# Mutating a nanobody against a thioredoxin-like fold protein

The target is a thioredoxin-like fold domain-containing protein from a Paracoccaceae bacterium.

Target sequence: MSSLDAPCRELHEVNFKRSEITDYLGKHALVLQLDLWGAREVVGFDGEAMEERDWIQSQGIHFTPTTLIYTRNAEGAAKEVFRLPGYLKPFHYLSSLEYVFTGEYEKQSFQRYLQDKFSKLAEKGIDPEVW

Starting nanobody, numbered sequentially rather than by an antibody scheme: QVQLVETGGGLVQAGGSLRLSCAASGSTSSINAMGWFRQAPGKEREFVATIFVSGGYRYYADSVKGRFTISRDNGKNMVYLQMHSLKPEDTAIYYCAAALFGADDDEDWYDYWGQGTQVTVSS

Predicted structure:
């Protein structure tokens, strides 16, 4: 199943091969990739050790791929601020990362954020569908 | 604004087949996924199937795998649920849903909903 998981493969072979996405992630995030069926030991944010697949199940992840974004609150504790289940094509995927890391998710809906971004690209003559 | 309209519901004998259709209209270019949920009397609405616009990736509830097929008509914003080997427990109102963003089996991800179409499976 996971080796035949076409949406996970597309995320890696298309989205993560674009420098726009990988450069953005390198500047703003620590990236961890976990396997839904993995058995290696991981330590959760509460310090509890468990198998990788058990941690993923505890987060309620049912579709693959799923992207989780955590930030640290004022006390330094990790807090999940964004979740993206399913595959999004490169422009929308990068836009979702920007939406979180610029703080826009606290100010407006993603739909409004994207509409504004599309309008600005149209003013420059750039077609986001080609991206 | 997206409007979703379901058609194709009805009464069918156990073991029979039905095909549900969902037509999306309005601002449909932003839709990332479309899916089906169902609600039996006295029960919470439950996930049935979702198809993603990009790549056509399909996901199904375990209770319908192998019996139901979700599909999408390219360019027409039509989604279909082909149901085979229907059982009385499939009796429910079936709702079409659309997600602008991510989607999984949690209904809270879906931004727009149809009015529903009744499917009744007699024994």
């Amino acid at each position: 199943m996971s080796s035949l998981d076409a949406p996970c493969r597309e995320l890696h072979e298309v989205n993560f091969k674009r420098s726009e996405i990988t450069d953005y992630l390198g500047k703003h995030a620590l990236v961890l990739q976990l396997d839904l069926w993995g058995a290696r030991e991981v330590v959760g944010f509460d310090g509890e050790a468990m198998e990788e697949r058990d941690w993923i199940q505890s987060q309620g992840i049912h579709f693959t791929p799923t992207t989780l974004i955590y930030t640290r609150n004022a006390e330094g504790a990790a807090k999940e601020v964004f979740r993206l289940p399913g595959y999004l094509k490169p422009f929308h995927y990068l836009s979702s990362l920007e939406y979180v890391f610029t703080g826009e998710y606290e100010k407006q809906s993603f739909q409004r954020y994207l509409q504004d971004k599309f309008s600005k690209l149209a003013e420059k003559g750039i077609d986001p569908e080609v991206w | 604004q997206v409007q979703l309209v379901e058609t194709g519901g009805g009464l069918v004998q156990a073991g029979g087949s039905l095909r549900l259709s969902c037509a999306a209209s309005g601002s449909t270019s932003s839709i990332n996924a479309m899916g089906w949920f169902r609600q039996a009397p006295g029960k919470e609405r439950e996930f049935v199937a979702t198809i993603f616009v990009s790549g056509g990736y399909r996901y199904y509830a375990d209770s319908v795998k192998g019996r139901f097929t979700i599909s999408r008509d390219n360019g027409k914003n039509m989604v279909y649920l082909q149901m085979h080997s229907l059982k009385p427990e499939d009796t429910a109102i079936y709702y079409c849903a659309a997600a602008l963003f991510g989607a999984d089996d949690d209904e809270d991800w879906y931004d727009y909903w149809g009015q529903g179409t009744q499917v009744t499976v007699s024994s």

All structures and binding changes described here are computed predictions, not laboratory observations.

## 1. Y57F

Q: What is the expected binding outcome of Y57F, in the binder's CDR2?

A: Probably improved binding. Removing the hydroxyl costs a hydrogen bond to target E10, but the ring still rests against target A6, P7, E10 and Y87, suggesting that the ring matters more. Elsewhere, binder N32 gains a hydrogen bond to the target's Y87 backbone, binder D105 meets target F63, and binder F101 leaves target F82. This mutant becomes the current lead.

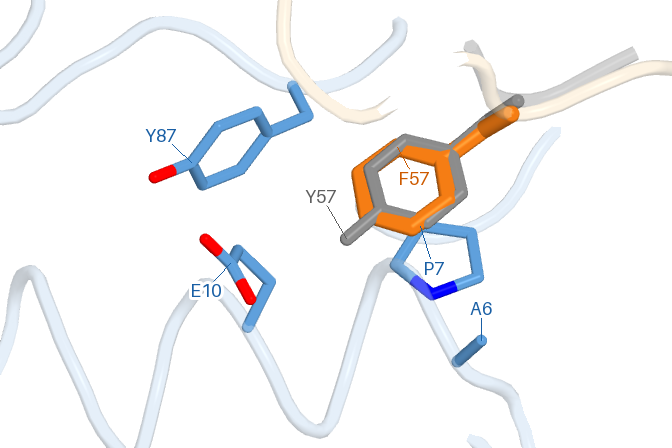
Y57F beside target A6, P7, E10 and Y87, with the old side chain gray, the new one orange and target residues blue. The close-ups each come from a single predicted structure, whose polar contacts are dashed; the text follows the consensus of the predictions, so the two can differ.

## 2. S54D

Q: With S54D in CDR2, would the binder hold the target more firmly?

A: No, about as firmly as before, by prediction. Aspartate keeps serine's contact with target Y87 and also reaches target K89, while binder D105 loses target F63. The opposite charges bring no evident net gain, and the current lead stays.

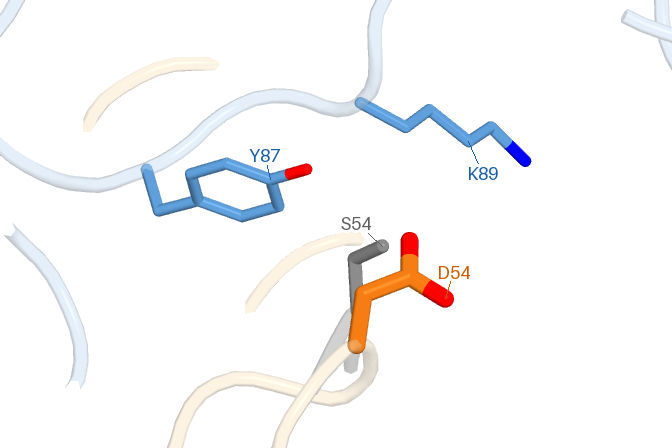
S54D with target Y87 and K89.

## 3. Y59H

Q: What would you expect Y59H, in CDR2, to do to binding strength?

A: Probably weaken it. Binder Y59 lies against target F63 and hydrogen-bonds to the target's T64 backbone. Histidine cannot be placed reliably; its shorter side chain may be unable to do both jobs. Y59 stays.

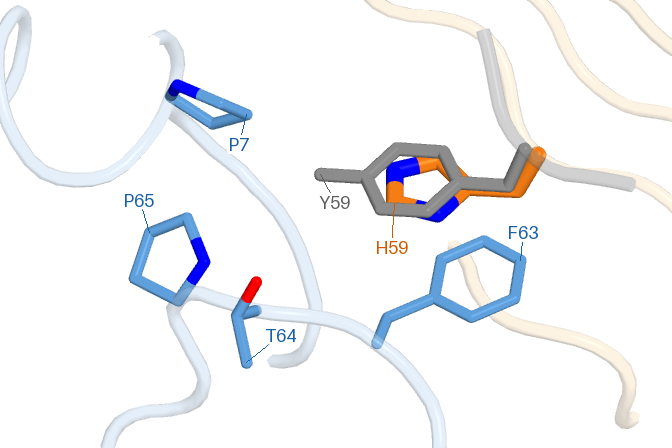
Y59H with target P7, F63, T64 and P65.

## 4. Y112F

Q: How is binding predicted to respond to Y112F, in CDR3?

A: It probably stays the same. Neither ring makes a lasting contact with the target, so the hydroxyl seems to matter little. The mutation is not kept.

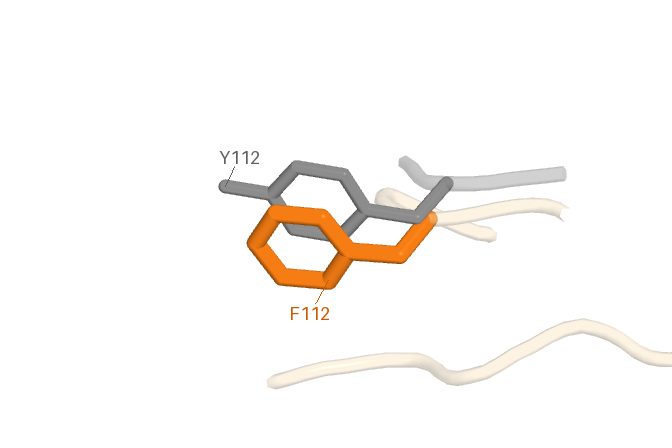
Y112F, with no target residue near enough to draw.

## 5. F101L

Q: Would F101L, in CDR3, give the binder a firmer grip?

A: No, the modelled grip is much the same. Phenylalanine touches target F110 and Q111, whereas leucine touches only F110. A smaller hydrophobic side chain apparently suffices, but the current lead keeps F101.

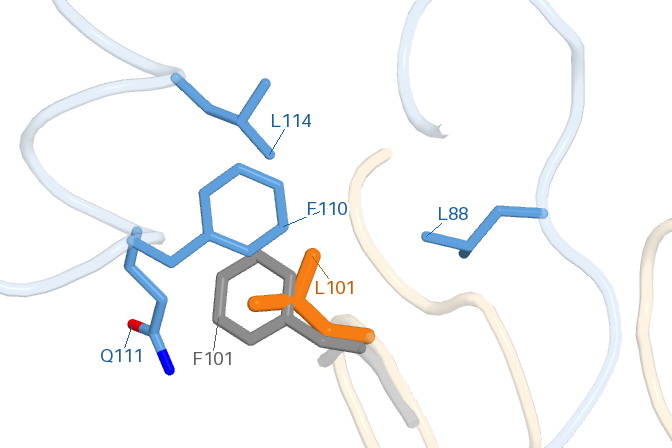
F101L with target L88, F110, Q111 and L114.

## 6. F57N

Q: What, if anything, should F57N in CDR2 do to binding?

A: It is predicted to weaken it. The binder's ring spans target A6, P7, E10 and Y87, and asparagine's position is uncertain. A small polar amide is probably a poor substitute for that broad nonpolar face. F57 stays.

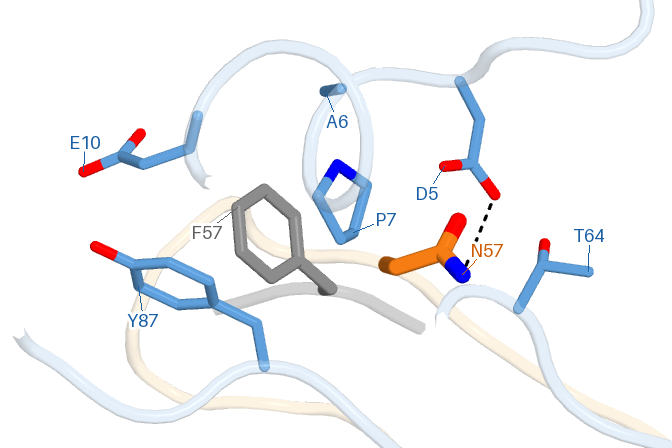
F57N with target D5, A6, P7, E10, T64 and Y87.

## 7. T28I and G55Q

Q: What is the expected outcome of pairing T28I in CDR1 with G55Q in CDR2?

A: Probably improved binding. Binder position 28 has no stable target contact before or after. Glycine 55 has none either, but glutamine hydrogen-bonds to target E10 and lies against E10 and Y87. These contacts could explain the gain, though neither mutation is tested alone, so neither can take the credit. Both enter the current lead, in which binder S54 loses its contact with target Y87.

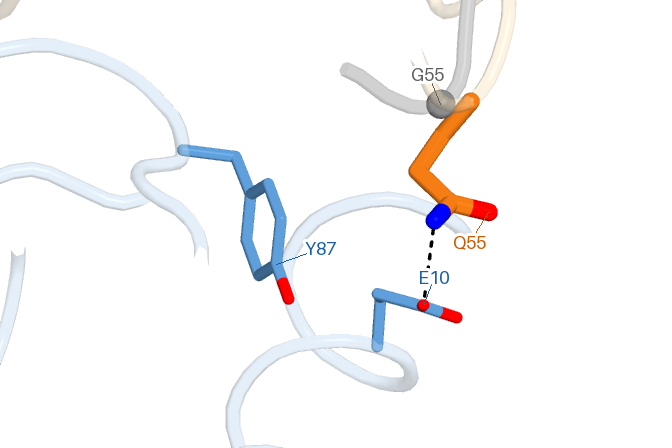
G55Q with target E10 and Y87.

## 8. A103E

Q: Would a binder carrying A103E in CDR3 hold on more tightly?

A: No, it is predicted to hold far less tightly. Binder A103 forms a backbone-to-backbone hydrogen bond with target P85, and glutamate has no dependable placement. Such a close approach of the two chains may leave no room for a long, charged side chain. A103 stays.

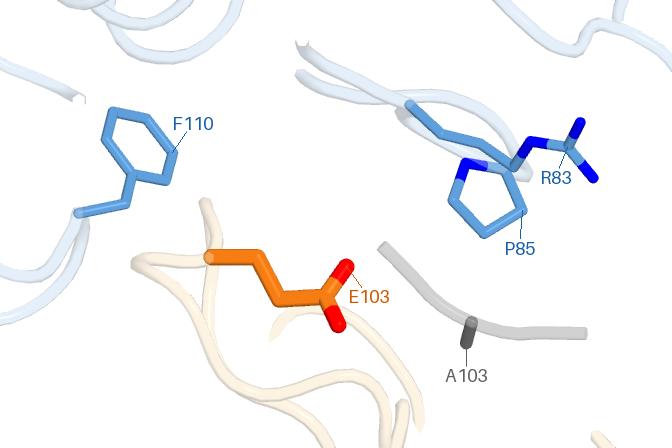
A103E laid onto the earlier design's pose, with target R83, P85 and F110.

## 9. S54D

Q: With I28 and Q55 now in the binder, what would you expect S54D to do to binding?

A: Probably strengthen it. Serine and aspartate both merely graze target K89, so the contacts do not explain the gain, although longer-range attraction to the lysine is possible. The same mutation makes little difference in mutant 2, suggesting that its value depends on the surrounding sequence. D54 joins the current lead.

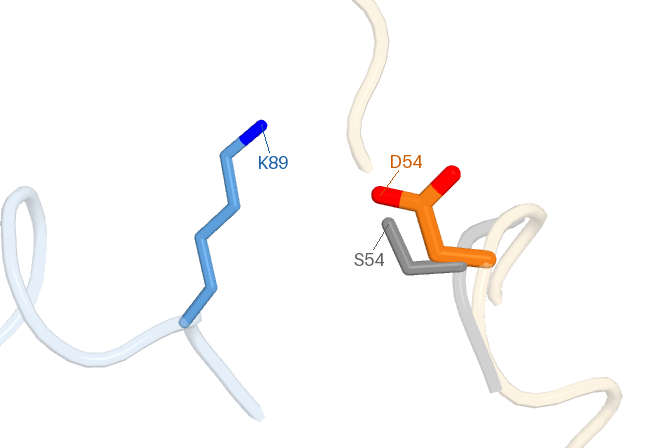
S54D with target K89.

## 10. G102A and D104N

Q: What binding outcome is predicted for G102A together with D104N, both in CDR3?

A: Greatly diminished binding. Binder G102 brushes target L84 and P85, while binder D104 sits against target F63 and P85. Neither replacement can be located with confidence. The added methyl might crowd the loop, or the lost charge might matter; this mutant cannot separate the two. Neither is kept.

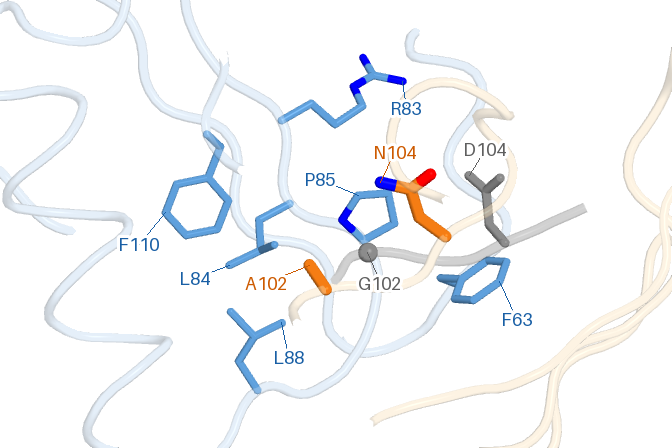
G102A and D104N with target F63, R83, L84, P85, L88 and F110.

## 11. T50R

Q: Would T50R, in CDR2, make the binder cling more firmly?

A: No, far less firmly, according to the prediction. The compact threonine sits against target F63, and arginine's placement is unresolved. A bulky cation probably fits badly among the binder residues gathered around that ring. T50 stays.

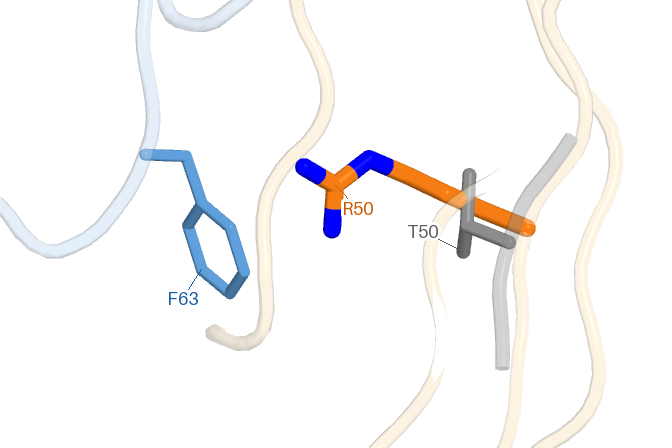
T50R with target F63.

## 12. F57R

Q: What effect on binding would you anticipate from F57R, in CDR2?

A: A large predicted loss. Arginine finds no reliable position where phenylalanine covers target A6, P7, E10 and Y87. It could in principle pair with E10, but this patch seems to favor a ring over a complementary charge. F57 stays.

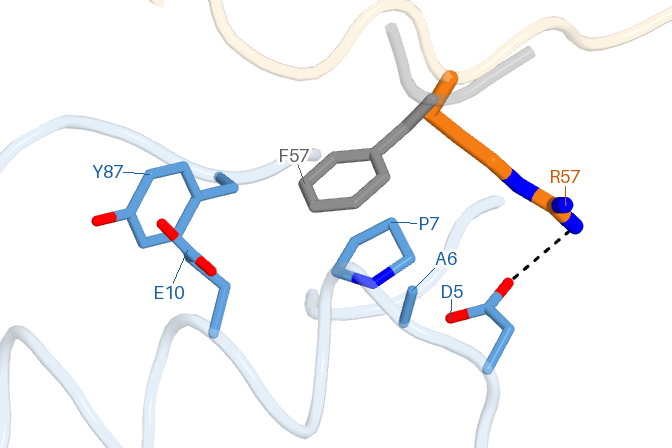
F57R with target D5, A6, P7, E10 and Y87.

## 13. F57V

Q: What is the expected binding outcome of F57V, at the same position?

A: Probably much poorer binding. Of the ring's target partners, valine keeps only P7, and binder F52 also loses target Y87. Hydrophobicity alone appears insufficient without the ring's reach. The current lead is unchanged.

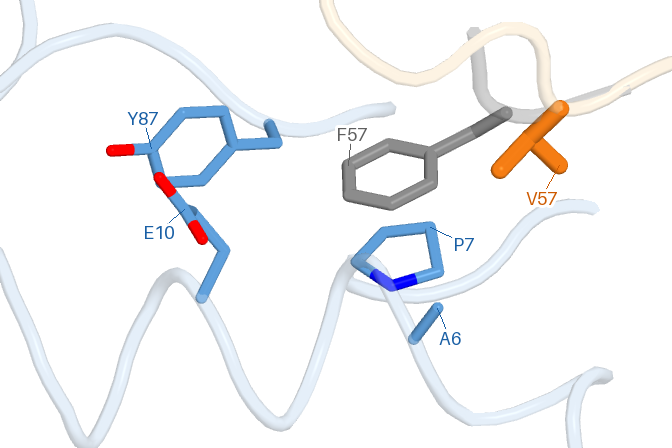
F57V with target A6, P7, E10 and Y87.

## 14. F101Y and D105G

Q: With both F101Y and D105G in CDR3, would the binder hold more firmly?

A: No, the computed hold is far weaker. Tyrosine keeps target F110, Q111 and L114 but loses H92. Glycine gives up aspartate's hydrogen bond and close contact with target H62, only skimming H62 and F63. Either mutation, or both, could be responsible, and neither is carried forward.

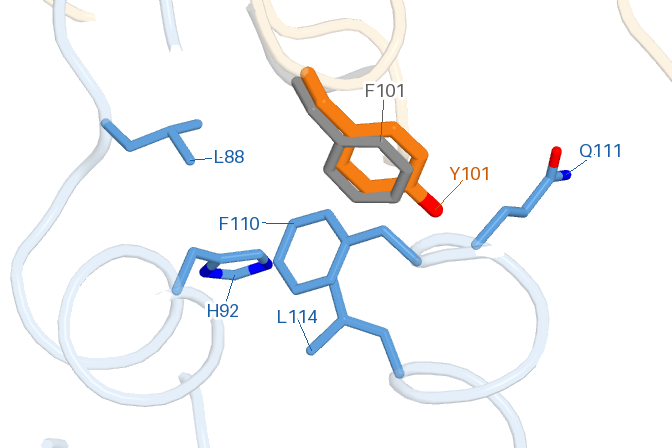
F101Y with target L88, H92, F110, Q111 and L114.

## 15. N32R

Q: What would you expect N32R, in CDR1, to do to binding strength?

A: Probably weaken it sharply. Asparagine hydrogen-bonds to the target's Y87 backbone, whereas arginine puts a positive charge near target K89, where repulsion is likely. Binder D54 gains contact with that lysine, but binder F52 and F101 lose target Y87 and L114, respectively. N32 stays.

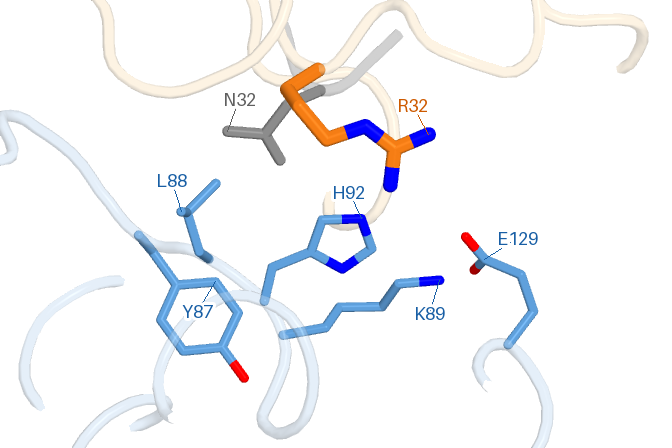
N32R with target Y87, L88, K89, H92 and E129.

## 16. F57Q

Q: How is binding expected to fare with F57Q, in CDR2?

A: Probably far worse. Like valine, glutamine retains only target P7. Binder F52 and Q55 lose target Y87, binder D105 sits less closely against target H62, and binder D54 nears the like-charged target E10. Binder W109 gains target L84, but losing the ring seems to unsettle the wider interface. F57 stays.

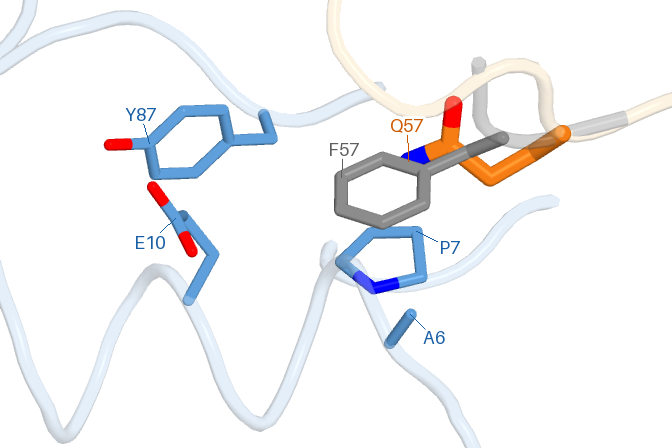
F57Q with target A6, P7, E10 and Y87.

## 17. D104S

Q: Would D104S, in CDR3, tighten the binder's hold?

A: No, it is predicted to loosen it greatly. Serine keeps target P85 but loses F63. Binder N32 loses its hydrogen bond to target Y87, binder F52 leaves target F63 and G86, and binder D54 approaches the like-charged target E129. New contacts from binder F101 to target Q115 and binder W109 to target L84 apparently do not compensate. D104, which may help seat the whole binder, stays.

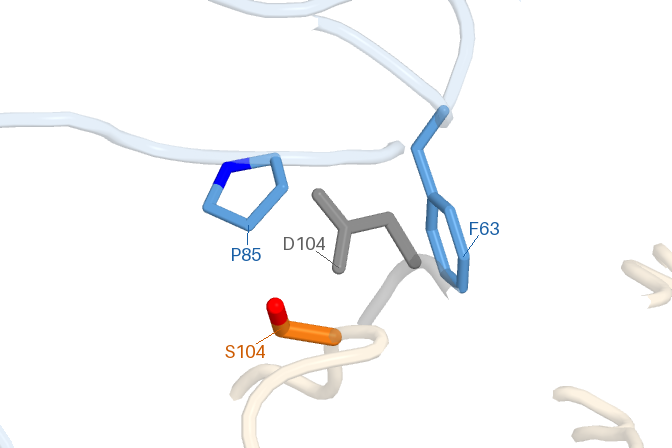
D104S with target F63 and P85.

## The resulting design

The best design overall is mutant 9, carrying T28I, S54D, G55Q and Y57F. It is predicted to bind far better than the starting nanobody, and its interface is modelled with moderate confidence.

Final sequence: QVQLVETGGGLVQAGGSLRLSCAASGSISSINAMGWFRQAPGKEREFVATIFVDQGFRYYADSVKGRFTISRDNGKNMVYLQMHSLKPEDTAIYYCAAALFGADDDEDWYDYWGQGTQVTVSS

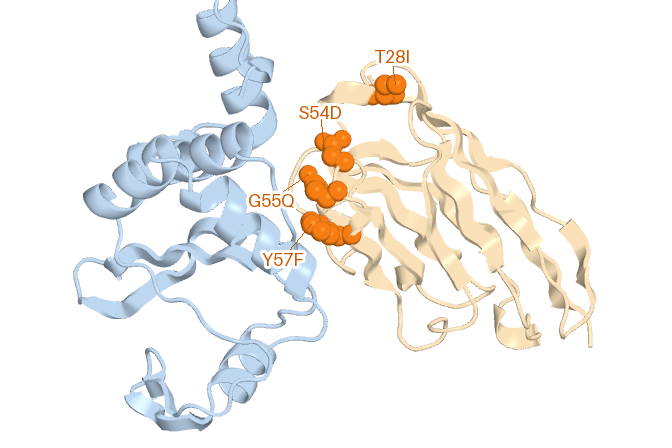
The final complex, with the target pale blue, the binder pale orange and side chains that differ from the start as orange spheres.

## What this target wants from a binder

On the target patch formed by A6, P7, E10 and Y87, the predictions favor an aromatic ring at binder position 57, with phenylalanine ahead of tyrosine. Nearby they favor binder Q55, tested only together with I28, and D54 once that pair is present.

Around target F63, they favor keeping the binder's compact T50 and its Y59, which also reaches the target's T64 backbone. Binder F47 and F52 add aromatic contacts there, though neither is varied. Binder N32 supplies a neutral hydrogen-bonding partner for the target's Y87 backbone.

In the binder's CDR3, the predictions favor a small A103 against target P85, aspartate at 104, and a hydrophobic phenylalanine or leucine at 101 facing target F110. The case for keeping binder G102 and D105 rests on double mutants, and the contacts of binder L100 and W109 are untested.

The predictions disfavor asparagine, glutamine, valine or arginine at binder position 57, histidine at 59 and serine at 104. They also disfavor long, charged side chains in place of small interface residues: arginine at 32 or 50, and glutamate at 103.